Mutating a nanobody against a Ktedonobacterales ABM domain-containing protein

The target is an ABM domain-containing protein from Ktedonobacterales.

Target sequence: MAIEIVIFRLQEEVTRADFLAAVDETTALLKTQTGFLSRTVSQAESGEWIDILTWESIEAAKAAAAVFQTDAAGKRFSAYLDPQLIQVFYTEAVVEASASK

Starting nanobody, numbered sequentially rather than by an antibody scheme: QVQLQESGGGLVQAGGSLRLSCAASGHTDSINAIGWFRQAPGKEREFVGAIQMLFDLTSYADSVKDRFTISRDNAKNTVYLEMNNLKPEDTAVYYCAAILRGTIGYNSRTGYAYWGQGTQVTVSS

Predicted starting complex, target first:
Amino acid sequence: MAIEIVIFRLQEEVTRADFLAAVDETTALLKTQTGFLSRTVSQAESGEWIDILTWESIEAAKAAAAVFQTDAAGKRFSAYLDPQLIQVFYTEAVVEASASK
Amino acid sequence: QVQLQESGGGLVQAGGSLRLSCAASGHTDSINAIGWFRQAPGKEREFVGAIQMLFDLTSYADSVKDRFTISRDNAKNTVYLEMNNLKPEDTAVYYCAAILRGTIGYNSRTGYAYWGQGTQVTVSS
């Protein structure tokens, strides 16, 4: 399982509602991509947005990124981001634990 | 390990155009952004523009906005700097540089870990 983490800020004029609509639109796109597992979008108290995606493999994440870059939904989403304040991590899970009984 | 190699520099008359290439090799999957910088004689290296690799988002220094365009070839690990309406003040050694994933601040040379050797651009009047 691969974990993709993207940390960013929005451009000054972008509203939360417009951004969340773009999140919904791009989630629909990502769900069509081979190896997509999950997406969690959150915002830190300091204002950064954190987009956490899980994929079956790093290769799946990279293939989806290529589609995202050319798709109209991906471009609309990307246009909302401050281009100078983007961090990207690709990791592989080392330990996974969940609540169970 | 990332290696960068610039090409396409040369002599051009004012008002002309030139395209620089930055070929990346090695662990290119770790690159967050490719930036272009330039250094004129007797001056500090200054930011020209950058492209963020996940989103293909570009940013530019004010002095080159609307004249320079950064693009890339998805099939090759190559980033381009298309320079139009060149002026004598654009004369400099141009460098491409890479900032790795997990690092930000693409409009400053701080944080760029890998640098090319540079290519000379000379704009004559």

All structures and changes in binding described here are computed predictions, not measurements.

Taken on its own, Tyr106 to Thr in the nanobody's CDR3 appears to favor predicted binding strongly. The tyrosine lies against target Pro83 and Gln84 and hydrogen bonds to the Ile86 backbone, whereas threonine only grazes Ile86 and Gln87. Nearby, binder Ile104 trades target Gln87 for Phe89, and binder Ser108 settles against Gln84. A smaller residue may let CDR3 seat better, outweighing the lost contacts. This variant becomes the template.

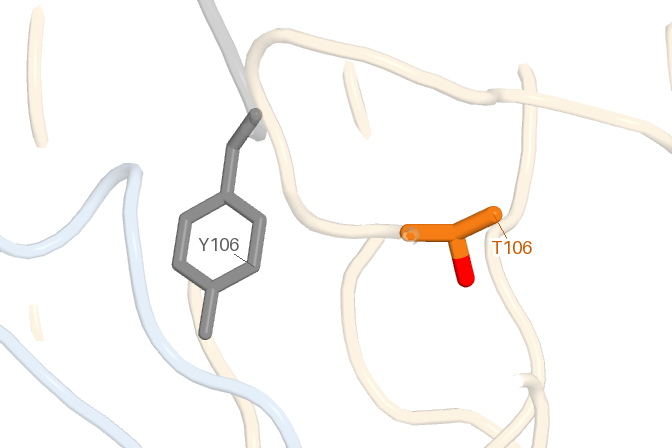
Tyr106 to Thr, with the old binder laid onto the new pose and no target residue close enough to draw; close-ups show old side chains in gray, new ones in orange and target residues in blue. Dashes in these pictures mark polar contacts in a single prediction; only those that persist from model to model count as bonds in the text.

Basically, Asp56 to Gly in CDR2 pushes predicted binding sharply downward. The aspartate only brushes target Gln69, and glycine makes no lasting contact. However, binder Met53 loses its backbone hydrogen bond to Gln69 and binder Ser59 leaves Pro83, so a flexible glycine may unsettle the surrounding loop. Asp56 stays.

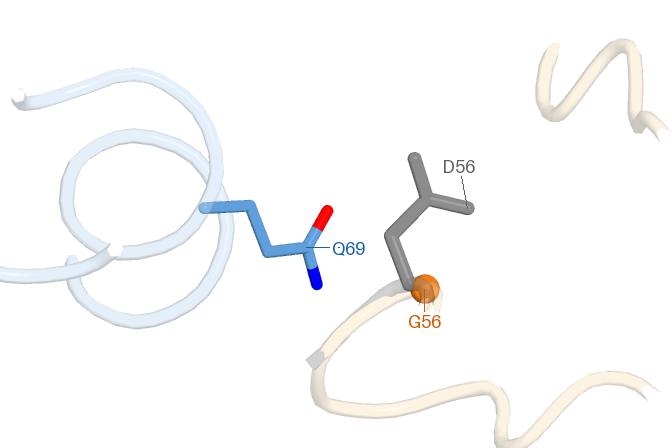
Asp56 to Gly, with target Gln69.

The Arg101 to Leu variant, in CDR3, is predicted to bind the target about equally. Arginine rests on target Val88 and Tyr90 but brings its positive charge close to Lys62. Leucine keeps the packing without that repulsion, which suggests that the hydrocarbon part of the side chain is what this strand needs. With no clear gain, the template keeps arginine.

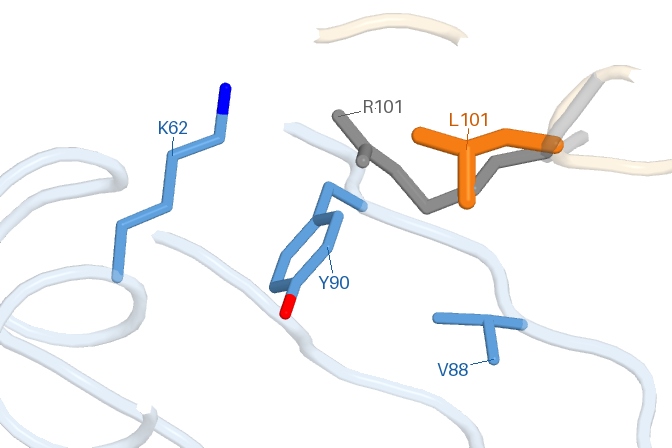
Arg101 to Leu, with target Lys62, Val88 and Tyr90.

By itself, Thr103 to Ser in CDR3 appears to disfavor binding in the model. Threonine skims target Gln87 and Phe89, and serine skims only Gln87. Binder Ile104 also comes off Phe89, and binder Ser108 off Gln84. The missing methyl group may help hold this particular loop arrangement, though such faint contacts explain little. The template is unchanged.

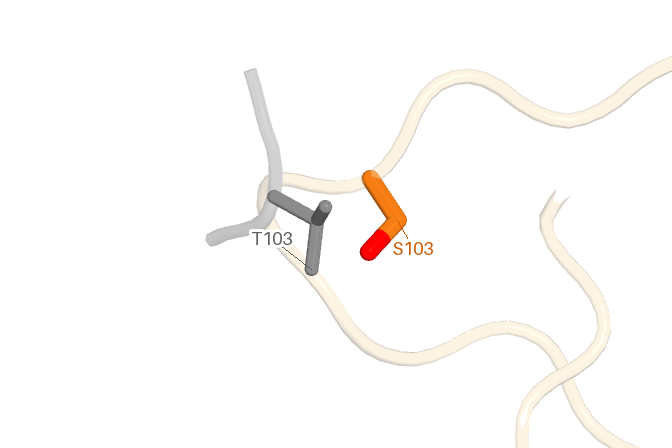
Thr103 to Ser, with no target residue near enough to draw.

Together, Gln52 to Ile in CDR2 and Gly102 to Tyr in CDR3 push predicted binding far downward. In the template, Gln52 sits against target Ile86, and Gly102 forms a backbone-to-backbone hydrogen bond with Val88. The variant has no reliable modelled pose, so its contacts cannot be read and neither mutation can be singled out. Both are dropped.

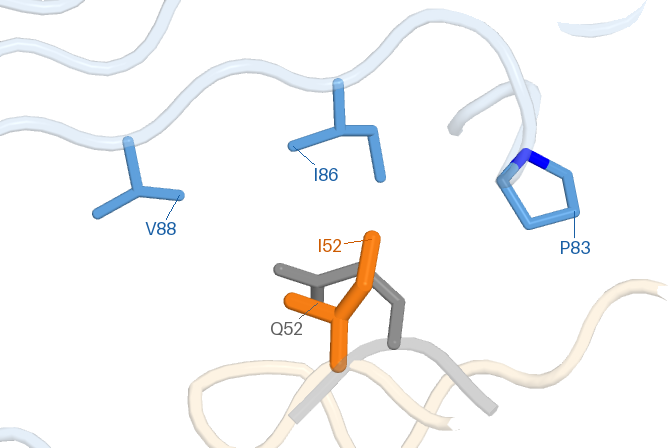
Gln52 to Ile, with target Pro83, Ile86 and Val88.

The Gly102 to Ser variant is predicted to bind much worse. Serine packs against target Gln87 and Val88 and hydrogen bonds to the Val88 backbone, but the pairing between the two backbones is gone. Binder Asn32 also loses its bond to the Ile86 backbone, and binder Arg101 slips off Val88. Having no side chain probably lets glycine approach the strand closely enough to pair with it, so it stays.

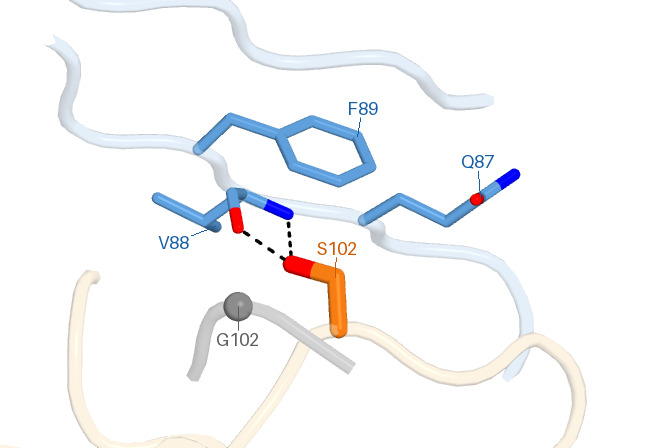
Gly102 to Ser, with the old binder laid onto the new pose, beside target Gln87, Val88 and Phe89.

Taken alone, Gly105 to Gln in CDR3 appears to disfavor predicted binding. The glycine backbone hydrogen bonds to target Gln87, while glutamine finds no stable partner. Binder Ile104 shifts from Phe89 to Gln87, and binder Ser108 loses Gln84. The loop may need a backbone shape that comes most easily to glycine, which the template retains.

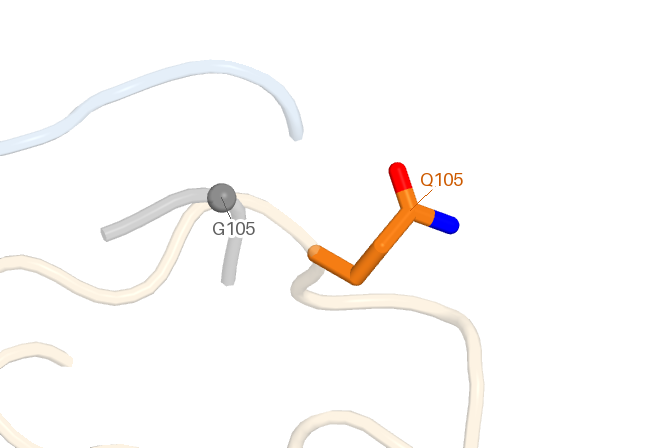
Gly105 to Gln, with the old binder laid onto the new pose and no target residue within drawing range.

Combining Gln52 to Met with Arg101 to Tyr sends predicted binding steeply downward. These replace the residues that rest on target Ile86 and on Val88 and Tyr90, respectively. No trustworthy pose emerges, so there is no telling whether the methionine, the aromatic ring or the pair is responsible. Neither is kept.

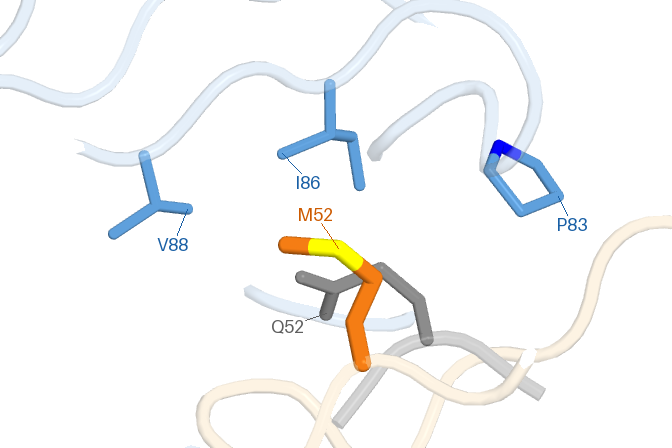
Gln52 to Met, with target Pro83, Ile86 and Val88.

The Thr106 to Trp variant is expected to bind far worse. Tryptophan packs on target Pro83, replacing threonine's light touch on Ile86 and Gln87. The original tyrosine also reaches Pro83 and also fares much worse than threonine, so a large ring here seems to hinder CDR3 more than the extra contact helps. Thr106 remains.

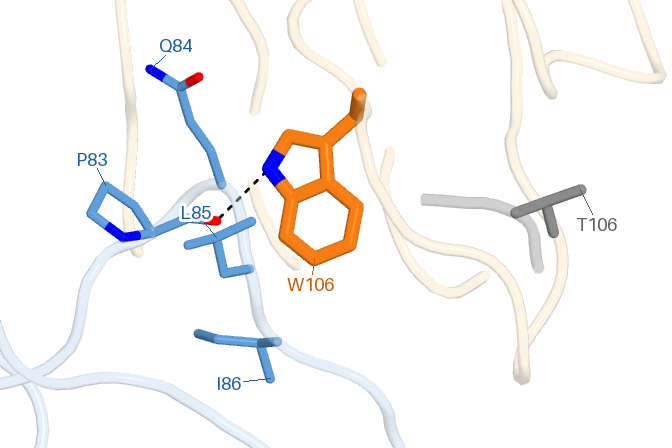
Thr106 to Trp, with the old binder laid onto the new pose, beside target Pro83, Gln84, Leu85 and Ile86.

Taken together, Gln52 to Ile and Arg101 to Leu appear to disfavor predicted binding heavily. Isoleucine still packs on target Ile86, but Leu101 hardly reaches Val88 and has no hold on Tyr90, while binder Leu54 loses Val6. Since Leu101 alone is about neutral on this template, suspicion falls on Ile52, either alone or in this pairing. Its branched side chain may shift the neighboring loops. The pair is discarded.

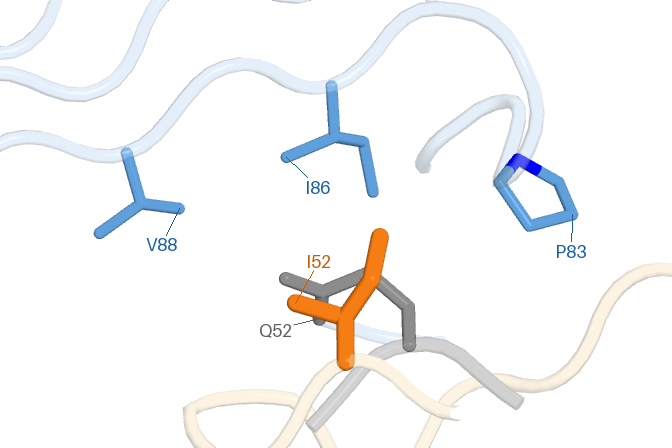
Gln52 to Ile, with target Pro83, Ile86 and Val88.

Basically, Phe55 to Tyr in CDR2 plus Gly102 to Arg pushes predicted binding a long way down. Tyrosine occupies the same largely hydrophobic pocket as phenylalanine, formed by target Val6, Phe68, Phe77, Ser78, Leu81 and Ile86. Arg102 lies against Gln87 without the backbone bond to Val88, and binder Arg101 loses Val88 and Tyr90. This resembles the Ser102 result, but a cost from tyrosine's hydroxyl cannot be excluded. Neither mutation is adopted.

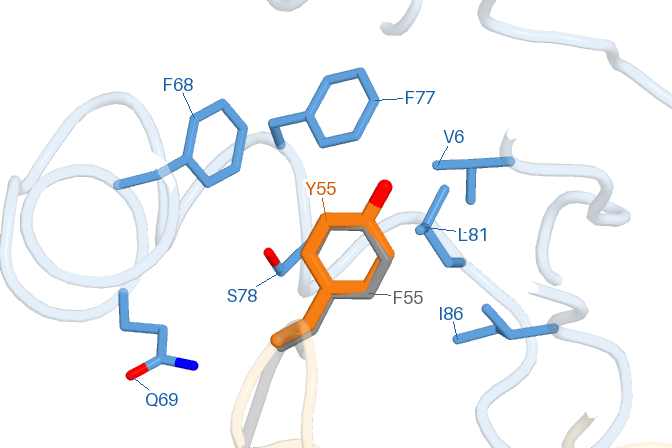
Phe55 to Tyr, with target Val6, Phe68, Gln69, Phe77, Ser78, Leu81 and Ile86.

The Arg101 to Pro variant binds worse, according to the prediction. Proline packs on target Val88 and Phe89 instead of Val88 and Tyr90, and neighboring Gly102 loses its backbone bond to Val88. Binder Gly105 and Thr106 gain backbone bonds to Gln84, evidently without making up the loss. Proline's rigid ring probably bends the segment that pairs with the strand. The template stands.

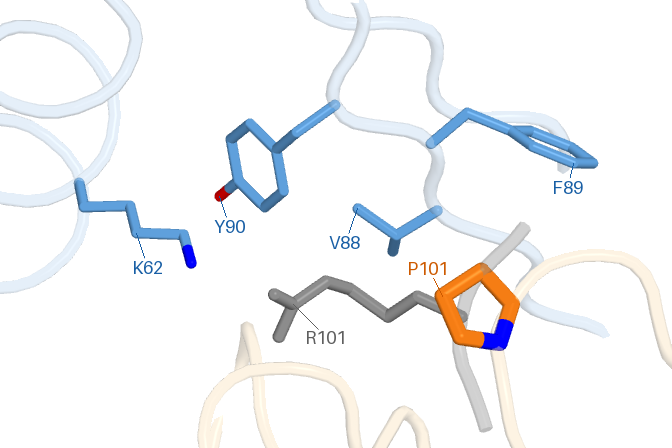
Arg101 to Pro, with target Lys62, Val88, Phe89 and Tyr90.

On its own, Asn107 to Leu in CDR3 appears to disfavor computed binding. Asparagine rests on target Gln84 and Leu85, while leucine moves toward Pro83, keeps Gln84 and bonds to it through its own backbone. Binder Ile104 loses Phe89. A small polar residue may suit this stretch of target loop better, although the contacts give no clear reason. Asn107 is retained.

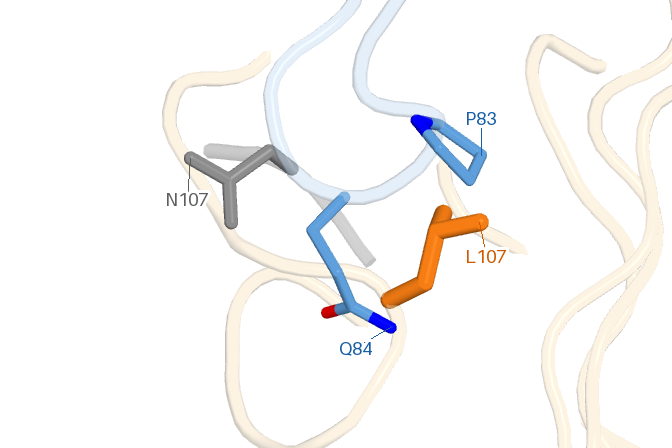
Asn107 to Leu, with the old binder laid onto the new pose, beside target Pro83 and Gln84.

As a pair, Thr103 to Phe and Arg109 to Asn, both in CDR3, drive predicted binding sharply downward. Phenylalanine only brushes target Gln87, so its bulk adds no real packing. Arg109 has a backbone-to-backbone bond with Gln84 that Asn109 does not keep, and binder Ser108 leaves Gln84 too. The weaker hold on that loop may matter, but the two mutations cannot be separated. Both are left out.

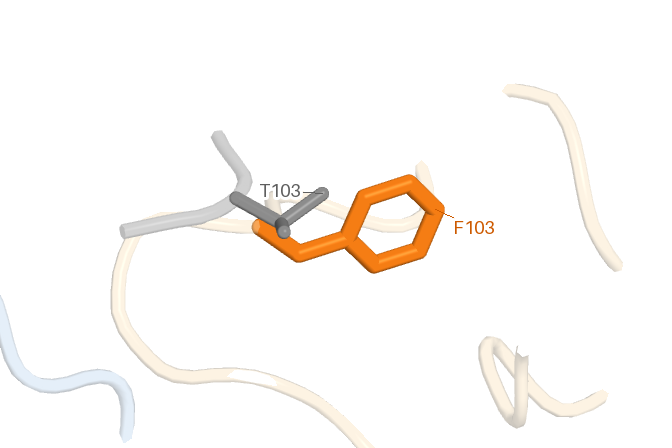
Thr103 to Phe, with no target residue close enough to show.

The Gly105 to Asp variant is predicted to bind much more weakly. Aspartate gives up the backbone bond to target Gln87 and merely grazes Gln84, while binder Ile104 and Ser108 lose their packing on Phe89 and Gln84. Both a neutral and a charged side chain have now fared worse here, supporting the idea that the loop needs glycine. The template keeps it.

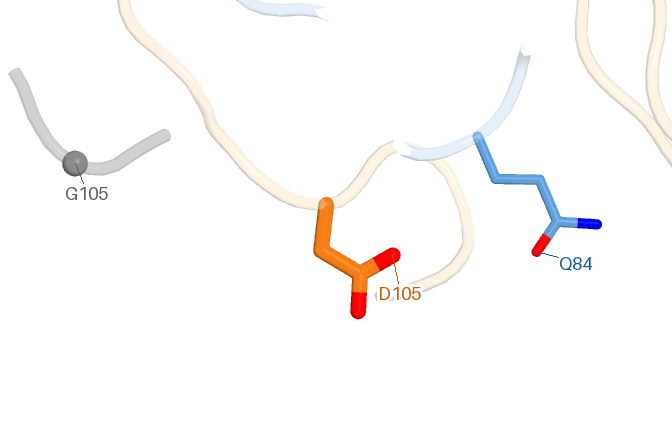
Gly105 to Asp, with the old binder laid onto the new pose, beside target Gln84.

Taken on its own, Ile104 to Thr in CDR3 appears to favor predicted binding. Isoleucine packs on target Phe89, whereas threonine tucks against Leu85, Ile86 and Gln87 and hydrogen bonds to the backbone of Gln84 and Ile86. Binder Gly105 and Thr106 also pair with the Gln84 backbone, and binder Asp29 forms a salt bridge with Lys62. Those secondary contacts turn up in poorer variants too, so the likelier cause is threonine itself, whose hydroxyl can satisfy backbone groups as isoleucine cannot. This is the new template.

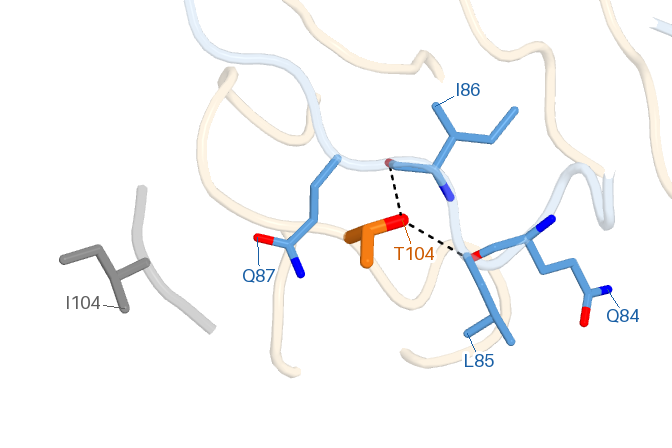
Ile104 to Thr, with the old binder laid onto the new pose, beside target Gln84, Leu85, Ile86 and Gln87.

Basically, Asn32 to Lys in CDR1 with Thr106 to Met pushes predicted binding far downward. In the template, Asn32 hydrogen bonds to the target's Ile86 backbone, and Thr106 packs on Gln84 and pairs with its backbone. Both replacements are longer and could crowd this loop, but without a dependable pose that is only a guess. Neither is carried forward.

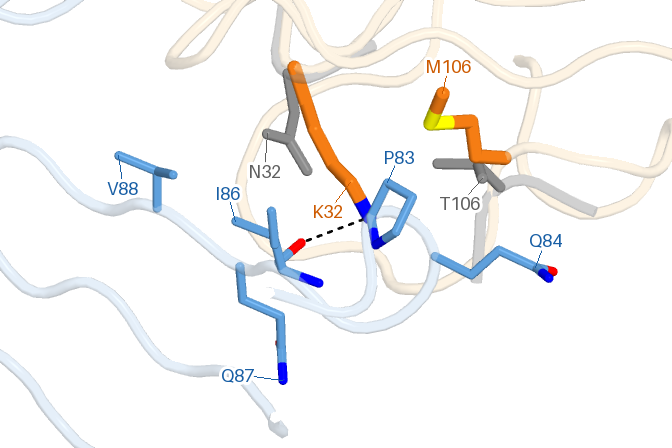
Thr106 to Met and Asn32 to Lys, with target Pro83, Gln84, Ile86, Gln87 and Val88.

The variant with Arg101 to Leu and Thr103 to Ser is predicted to bind better. Leucine keeps the packing on target Val88 and Tyr90 and removes the positive charge near Lys62, while serine skims Ile86 and Gln87 just as threonine does. Binder Asp56 now packs on Gln69, and framework Arg72 regains a hydrogen bond to it. On the earlier template these mutations are individually neutral and unfavorable, so the gain may depend on their pairing or on the loop arrangement that comes with Thr104. Both are kept.

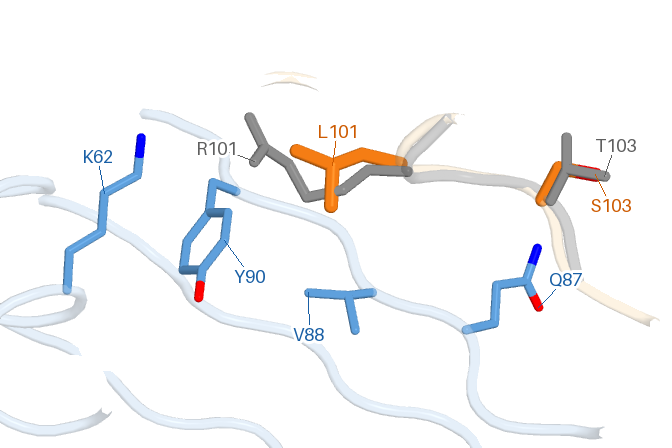
Arg101 to Leu and Thr103 to Ser, with target Lys62, Gln87, Val88 and Tyr90.

That makes the best design the one carrying Arg101 to Leu, Thr103 to Ser, Ile104 to Thr and Tyr106 to Thr. It is predicted to bind far better than the starting nanobody, with a confidently modelled interface.

Final sequence: QVQLQESGGGLVQAGGSLRLSCAASGHTDSINAIGWFRQAPGKEREFVGAIQMLFDLTSYADSVKDRFTISRDNAKNTVYLEMNNLKPEDTAVYYCAAILLGSTGTNSRTGYAYWGQGTQVTVSS

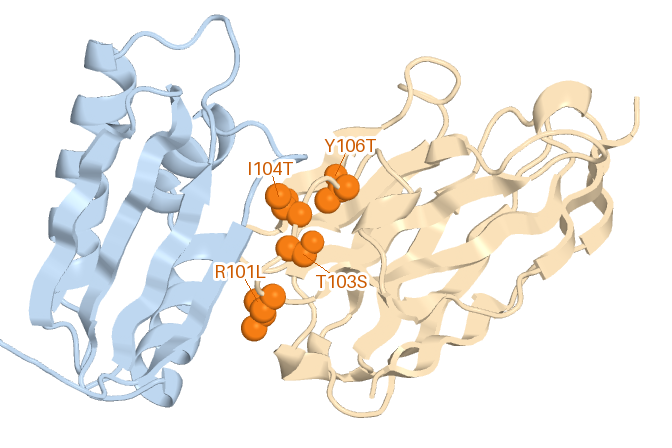
The whole final complex, with the target in pale blue, the binder in pale orange and side chains that differ from the start as orange spheres.

For this target, the predictions favor a hydrophobic CDR2 anchor alongside a CDR3 that follows the target's backbone. Binder Phe55 fills the pocket between the target's helices, Val6 and Ile86, flanked by Leu54 and Leu57, although none of these is tested alone. Target Gln69 takes hydrogen bonds from the CDR2 backbone and binder Arg72, while target Lys62 pairs with binder Asp29. Binder Gln52 and Asn32, both against target Ile86, are safest left as they are, as is Asp56.

Along target Gln84 to Tyr90, the predictions favor a side chain at binder position 101 that packs on Val88 and Tyr90, glycine at 102 and 105, threonine at 104 to bond with the backbone, and small polar residues at 106 and 107. Serine at 103 is favored only in the company of Leu101 and Thr104. They argue against proline at 101, side chains in place of either glycine, large rings at 106, leucine at 107 and glycine at 56.